# A nanobody against a CRM domain-containing protein from Methanosarcinales

Target sequence: MNRTTYDLKRDGVHLSPILNVGKSGITDSLVEELLKQLKQNKLVKIKILKSAAVGSTERMALAEELSSRTGTQLVEVRGSNAVLYQKRGRK

Starting nanobody sequence: QVQLQESGGGLVQPGGSLRLSCAASGFKFIYVALSWVRQAPGKGLEVVSDIIVYHGETYYADSVRGRFTISRDNAKNTLYLQMNSLKPEDTAVYYCAKGGASVNVDNFPYRGPGTQVTVSS

In silico complex, binder last:
Amino acid sequence: MNRTTYDLKRDGVHLSPILNVGKSGITDSLVEELLKQLKQNKLVKIKILKSAAVGSTERMALAEELSSRTGTQLVEVRGSNAVLYQKRGRK
Amino acid sequence: QVQLQESGGGLVQPGGSLRLSCAASGFKFIYVALSWVRQAPGKGLEVVSDIIVYHGETYYADSVRGRFTISRDNAKNTLYLQMNSLKPEDTAVYYCAKGGASVNVDNFPYRGPGTQVTVSS
Repeated sequence: MNRTTYDLKRDGVHLSPILNVGKSGITDSLVEELLKQLKQNKLVKIKILKSAAVGSTERMALAEELSSRTGTQLVEVRGSNAVLYQKRGRK
Repeated sequence: QVQLQESGGGLVQPGGSLRLSCAASGFKFIYVALSWVRQAPGKGLEVVSDIIVYHGETYYADSVRGRFTISRDNAKNTLYLQMNSLKPEDTAVYYCAKGGASVNVDNFPYRGPGTQVTVSS
């Protein structure tokens, strides 16, 4: 069942970040851990530290890369946080 | 810039097979999820299958599970969809898409121009 973007944004507000993107950017080990977390929780929040991106353009680019590498929907980028949704389960 | 180019569509009778290819460039092929997405006449986009290229984890829509197989050749930066036991309901334009859906769900901004598959007697 597809949840609406509205529902996803509402639920995402209440999440605590589960991982940080720091000065090393998006590493293979970060993506591996994110994929592991997505098997447990379909909706997750990631904090993008200023050491990784200082402005909104750079934060959006990193959020889009996270979405692309994990095959998730990018729900929202708000402040330093990106919310990702695993709509379809993979084996 | 991201480039995706589908090929291999055509006209086929029910029960037939086709193999779609998608040539990809402008991004690191192993560092993405790639999808086959189709649009039947008068309908919205449907994700048929996708793959996390590096890890090999796959998804299939219920409507195609057991009939379609997604695969890739990392050396050629090419994604494939083997479609067997084709049905008239599979008639659609098939797109290769990079990444997941957009924020508003099934809007795929990084996709190719598509290839037509027509299954008809």

The site on this CRM domain-containing protein spanned helical residues from D28 to K39 and E64 to T70, a strand at Q73 and L74, and a basic tail from K87 to K91. At the start, binder A33 in CDR1 shared a backbone hydrogen bond with target S68, while binder D50 and E57 in CDR2 formed salt bridges with target R90 and K39, respectively. Numbering is sequential along each chain and follows no antibody scheme.

No binder here was made or tested; all structures and outcomes were computed.

## The CDR loops along the helices and tail

Round 1 changed V to Y at position 32 and V to P at position 103, and the model suggested that affinity stayed about where it was. Both positions went from glancing contact to packing, against target R69 and Q73 respectively. However, the pose shifted and both CDR2 salt bridges broke, perhaps cancelling the gain. The starting sequence remained the working design.

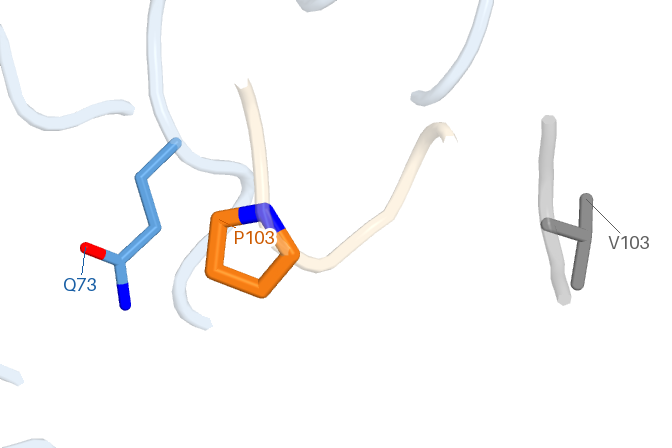
V to P at position 103 near target Q73, with the old binder laid onto the new pose (old side chain gray, new orange, target residues blue). Each close-up shows one of several predicted models, with close polar atoms joined by dashes; only those that persist from model to model count as bonds in the text.

Round 2, Y to R at position 54, was predicted to be strongly affinity-enhancing. The tyrosine had no steady partner, whereas the long, positive arginine formed a salt bridge with target D28, which probably drove the gain. Binder Y31 also gained a backbone hydrogen bond to target S68, and binder E57 settled against target L35. R54 entered the working design.

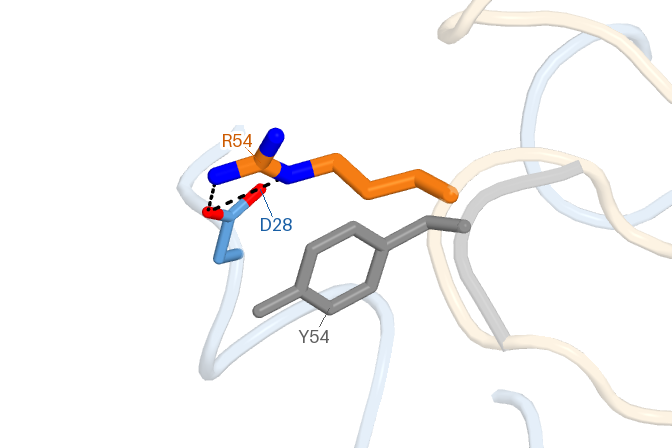
Y to R at position 54, with target D28.

Round 3 changed D to S at position 50 and Y to F at position 59, giving a far worse predicted interface. The original residues had paired with target R90 and rested against target R88, respectively; the variant could not be placed reliably. Losing a negative charge beside the basic tail was a plausible cause, but the two mutations were not separated.

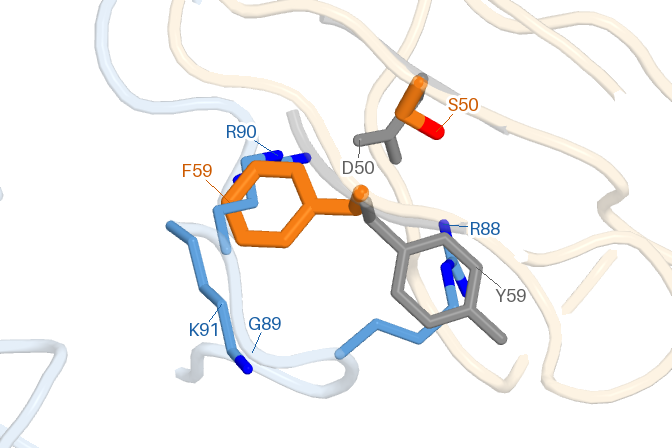
D to S at position 50 and Y to F at position 59, laid onto the earlier pose beside target R88 to K91.

## CDR3 beside the target strand

Round 4, A to R at position 101, was expected to give a far poorer binder. Alanine had packed against target E64 and made a backbone hydrogen bond to target S67. Arginine instead bonded backbone to backbone with target L74 in a shifted pose, and binder H55 and E57 left target L35. The bulky side chain may not have fitted the original arrangement.

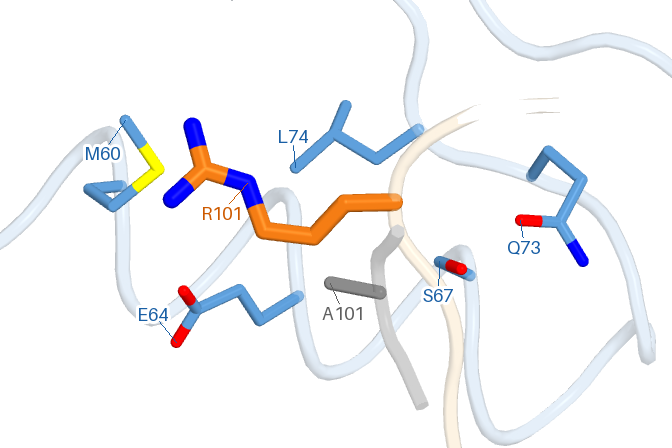
A to R at position 101, with target M60, E64, S67, Q73 and L74.

In round 5, the model suggested that G to A at position 100 lowered affinity. Glycine had grazed target S67, while alanine packed against target T72. The pose shifted with the same losses at target L35 as in round 4, so the new contact seemed to come at the expense of fit elsewhere.

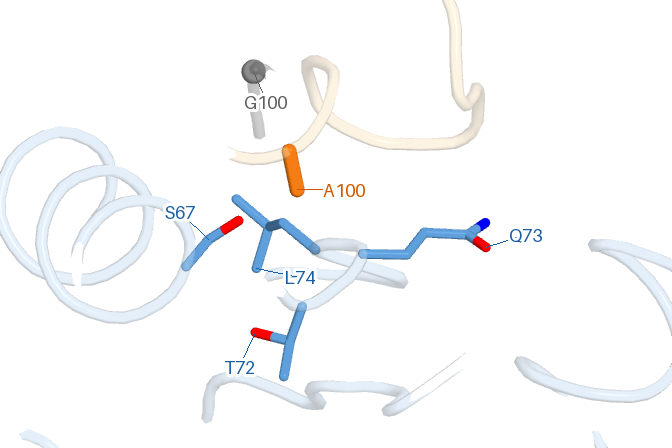
G to A at position 100, with target S67, T72, Q73 and L74.

## CDR2 and its neighbours, from helix to tail

Round 6, H to T at position 55, was classed by the prediction as affinity-reducing. The histidine ring had covered target V31, E32 and L35, whereas threonine only brushed L35. A short, branched side chain probably could not span that helical surface.

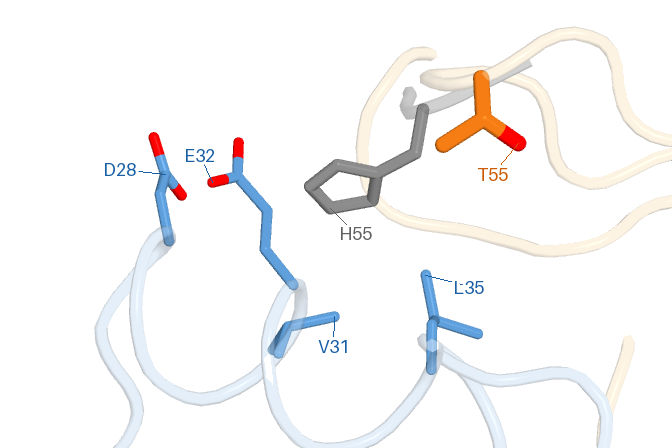
H to T at position 55, with target D28, V31, E32 and L35.

Round 7 changed D to N at position 50 and N to E at position 104, and the computed interface was far worse. No dependable pose emerged. Binder N104 had lacked a steady contact, while asparagine at 50 removed the charge that paired with target R90. Together with round 3, this pointed to a need for D50, although neither round isolated it.

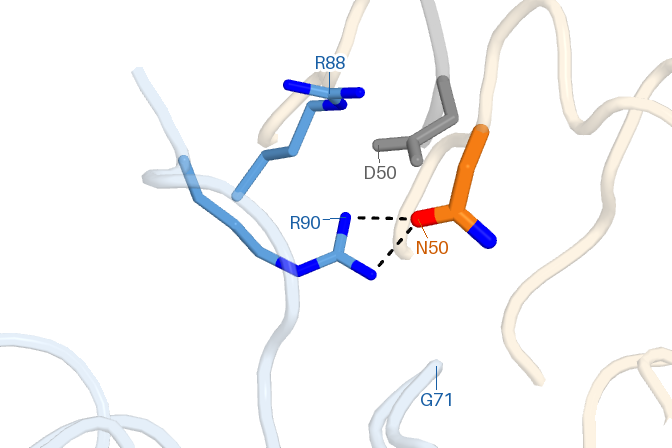
D to N at position 50, with target G71, R88 and R90.

Round 8, T to E at position 58, produced a poorer predicted binder. The backbone hydrogen bond with target K91 persisted, but glutamate gained no salt bridge from that nearby lysine. Binder Y31 lost its bond to target S68, and binder E57 its packing on target L35, though the contacts did not show why.

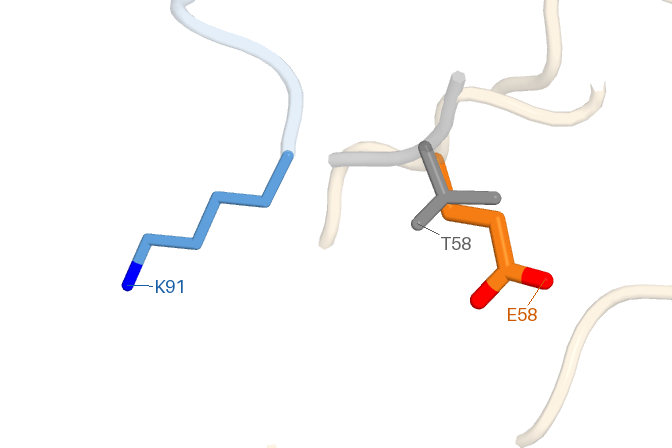
T to E at position 58, with target K91.

Round 9 combined H to I at position 55 with V to Y at position 103, leaving modelled affinity lower. Like threonine, isoleucine only skimmed target L35, while the tyrosine lightly touched target T5, M60, Q73 and L74. Binder R54 gained a salt bridge to target E32, but losing the histidine's packing may have outweighed it.

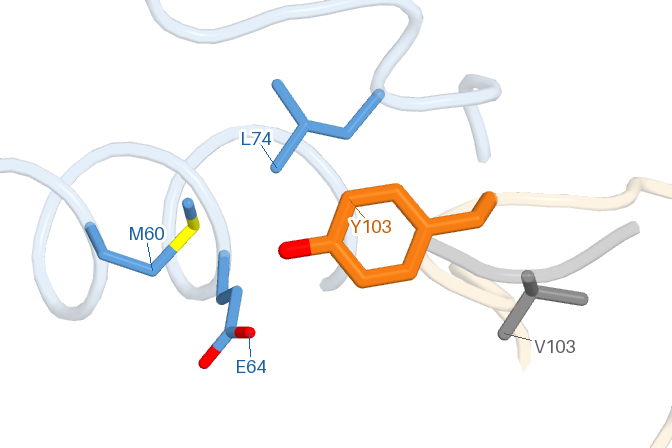
V to Y at position 103 near target M60, E64 and L74, with the old binder laid onto the new pose.

Round 10, A to Q at position 33, was predicted to be affinity-reducing. Glutamine kept the backbone bond to target S68, added packing on target G71 and R90, and hydrogen-bonded to that arginine. These added contacts did not explain the decline.

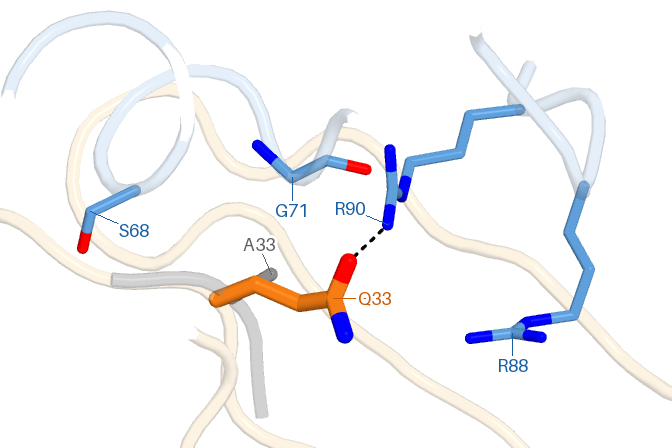
A to Q at position 33, with target S68, G71, R88 and R90.

Round 11 changed E to D at position 57 and V to Y at position 103, giving a better predicted interface. Aspartate kept the salt bridge to target K39 and the packing on R90, but gave up target L35 and K91. Tyrosine, like valine, only grazed target Q73. A shorter acid may have held the bridge with less flexibility to lose, but neither mutation could be credited alone. Both joined the working design.

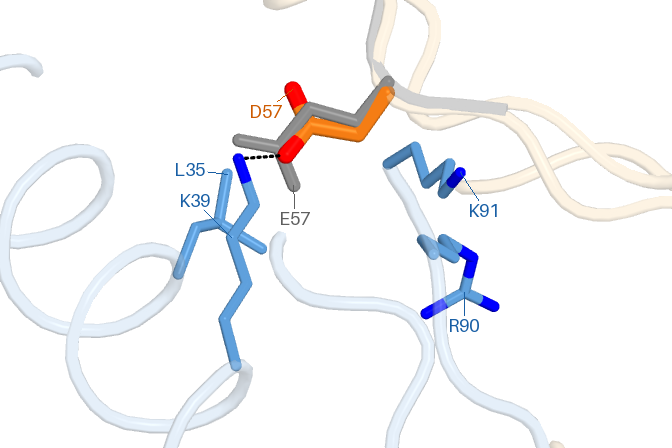
E to D at position 57, with target L35, K39, R90 and K91.

Round 12, A to R at position 33, was expected to give a poorer binder. Arginine reached target G71 but lost alanine's backbone bond to target S68 and brought a positive charge near target R90. Repulsion may have contributed, although the setback with neutral glutamine suggested that size also mattered.

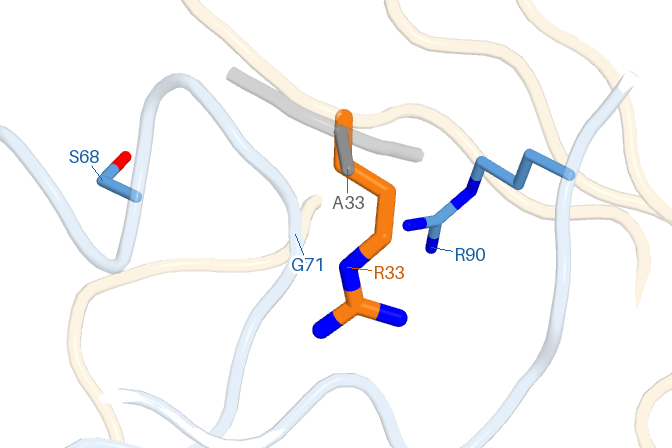
A to R at position 33, with target S68, G71 and R90.

In round 13, the model suggested that Y to T at position 59 left affinity far lower. Threonine still met target R88 and added R90, but the pose moved. Binder V47 traded its packing on target R88 for a backbone hydrogen bond, and binder A101 left target E64. The tyrosine may have braced the nanobody's orientation against the tail.

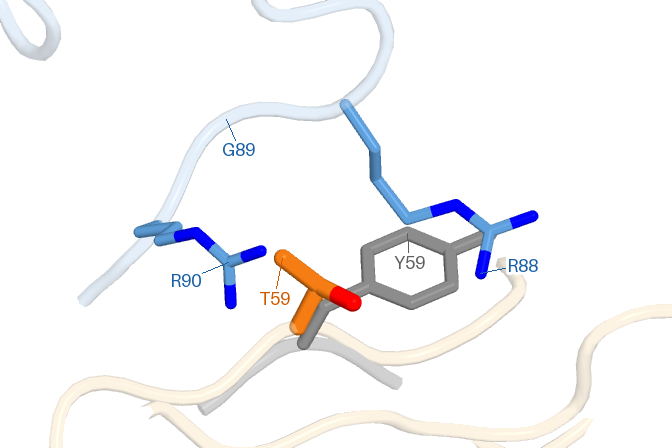
Y to T at position 59, with target R88, G89 and R90.

## CDR3 across the site

Round 14 changed G to H at position 100 and S to G at position 102, a pair predicted to be roughly affinity-neutral. Position 100 still only grazed target S67. Position 102 went from light contact with target L74 to a backbone hydrogen bond, perhaps offset by binder Y31 losing its bond to target S68. Neither mutation was kept.

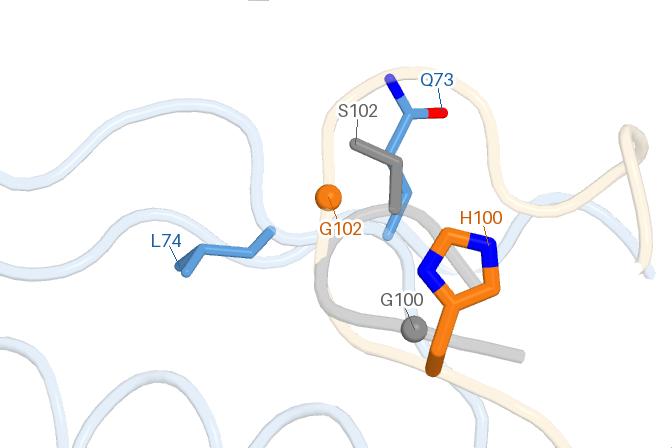
G to H at position 100 and S to G at position 102, with target Q73 and L74.

Round 15, G to S at position 99, left the computed interface about equal to that of the working design. Serine hydrogen-bonded to the backbone of target S68, where glycine had no steady contact. The bond may only have repaid the cost of stripping water from the hydroxyl. Glycine stayed.

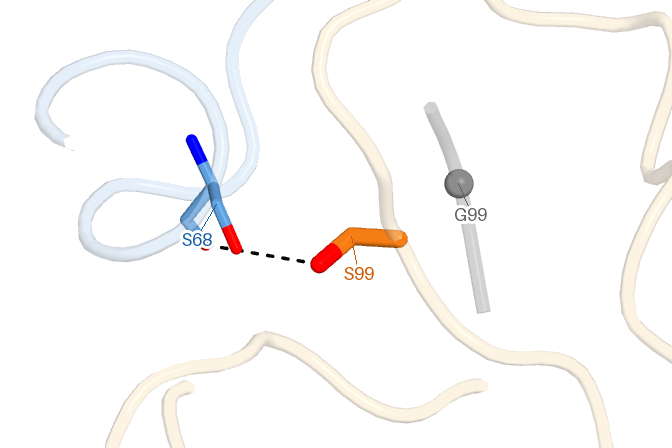
G to S at position 99, with target S68.

Round 16, V to P at position 105, yielded a better predicted binder. Proline kept valine's packing on target Q73 and added packing on target K87 and a backbone hydrogen bond to target R88. Binder A101 and Y103 gained backbone hydrogen bonds to target S68 and S67, respectively, although binder Y31 lost its own. Proline restricts the backbone and may have held CDR3 in a better-fitting shape. It was kept.

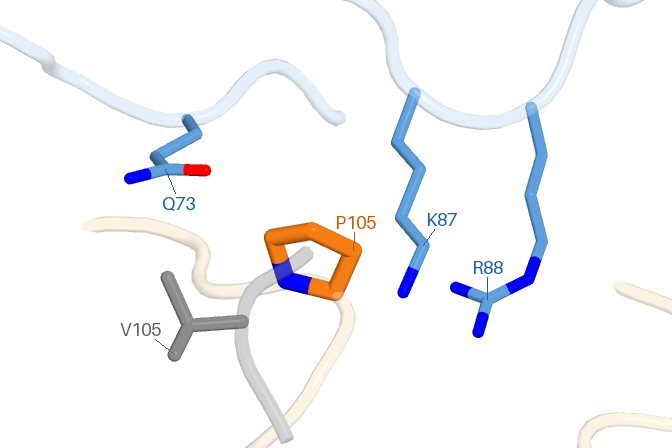
V to P at position 105, with target Q73, K87 and R88.

## The whole interface

The best design carried R54, D57, Y103 and P105. Its interface was confidently modelled, and it was predicted to bind far better than the start.

Final sequence: QVQLQESGGGLVQPGGSLRLSCAASGFKFIYVALSWVRQAPGKGLEVVSDIIVRHGDTYYADSVRGRFTISRDNAKNTLYLQMNSLKPEDTAVYYCAKGGASYNPDNFPYRGPGTQVTVSS

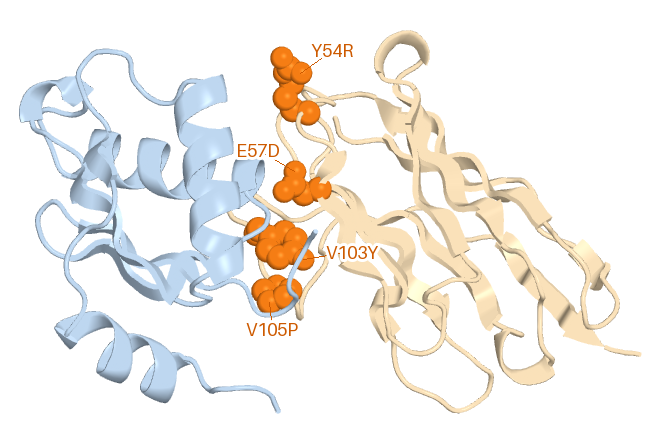
The final complex, with the target pale blue, the binder pale orange and the mutated side chains as orange spheres.

The predictions favored a binder that matched the target's charges: arginine at 54 for D28, and aspartates at 50 and 57 for R90 and K39. Binder D106 also paired with target K87 and R88, though it was never varied. Rings were favored for packing, with histidine at 55 on the helix around target L35 and tyrosine at 59 against target R88. So were small alanines at 33 and 101, where the backbone made the hydrogen bonds, and proline at 105 between strand and tail.

The predictions disfavored large side chains at 33 and 101, branched replacements at 55 and 59, alanine at 100, glutamate at 58, and both variants lacking D50. Extra contacts alone were not enough, and every predicted improvement preserved the existing pose.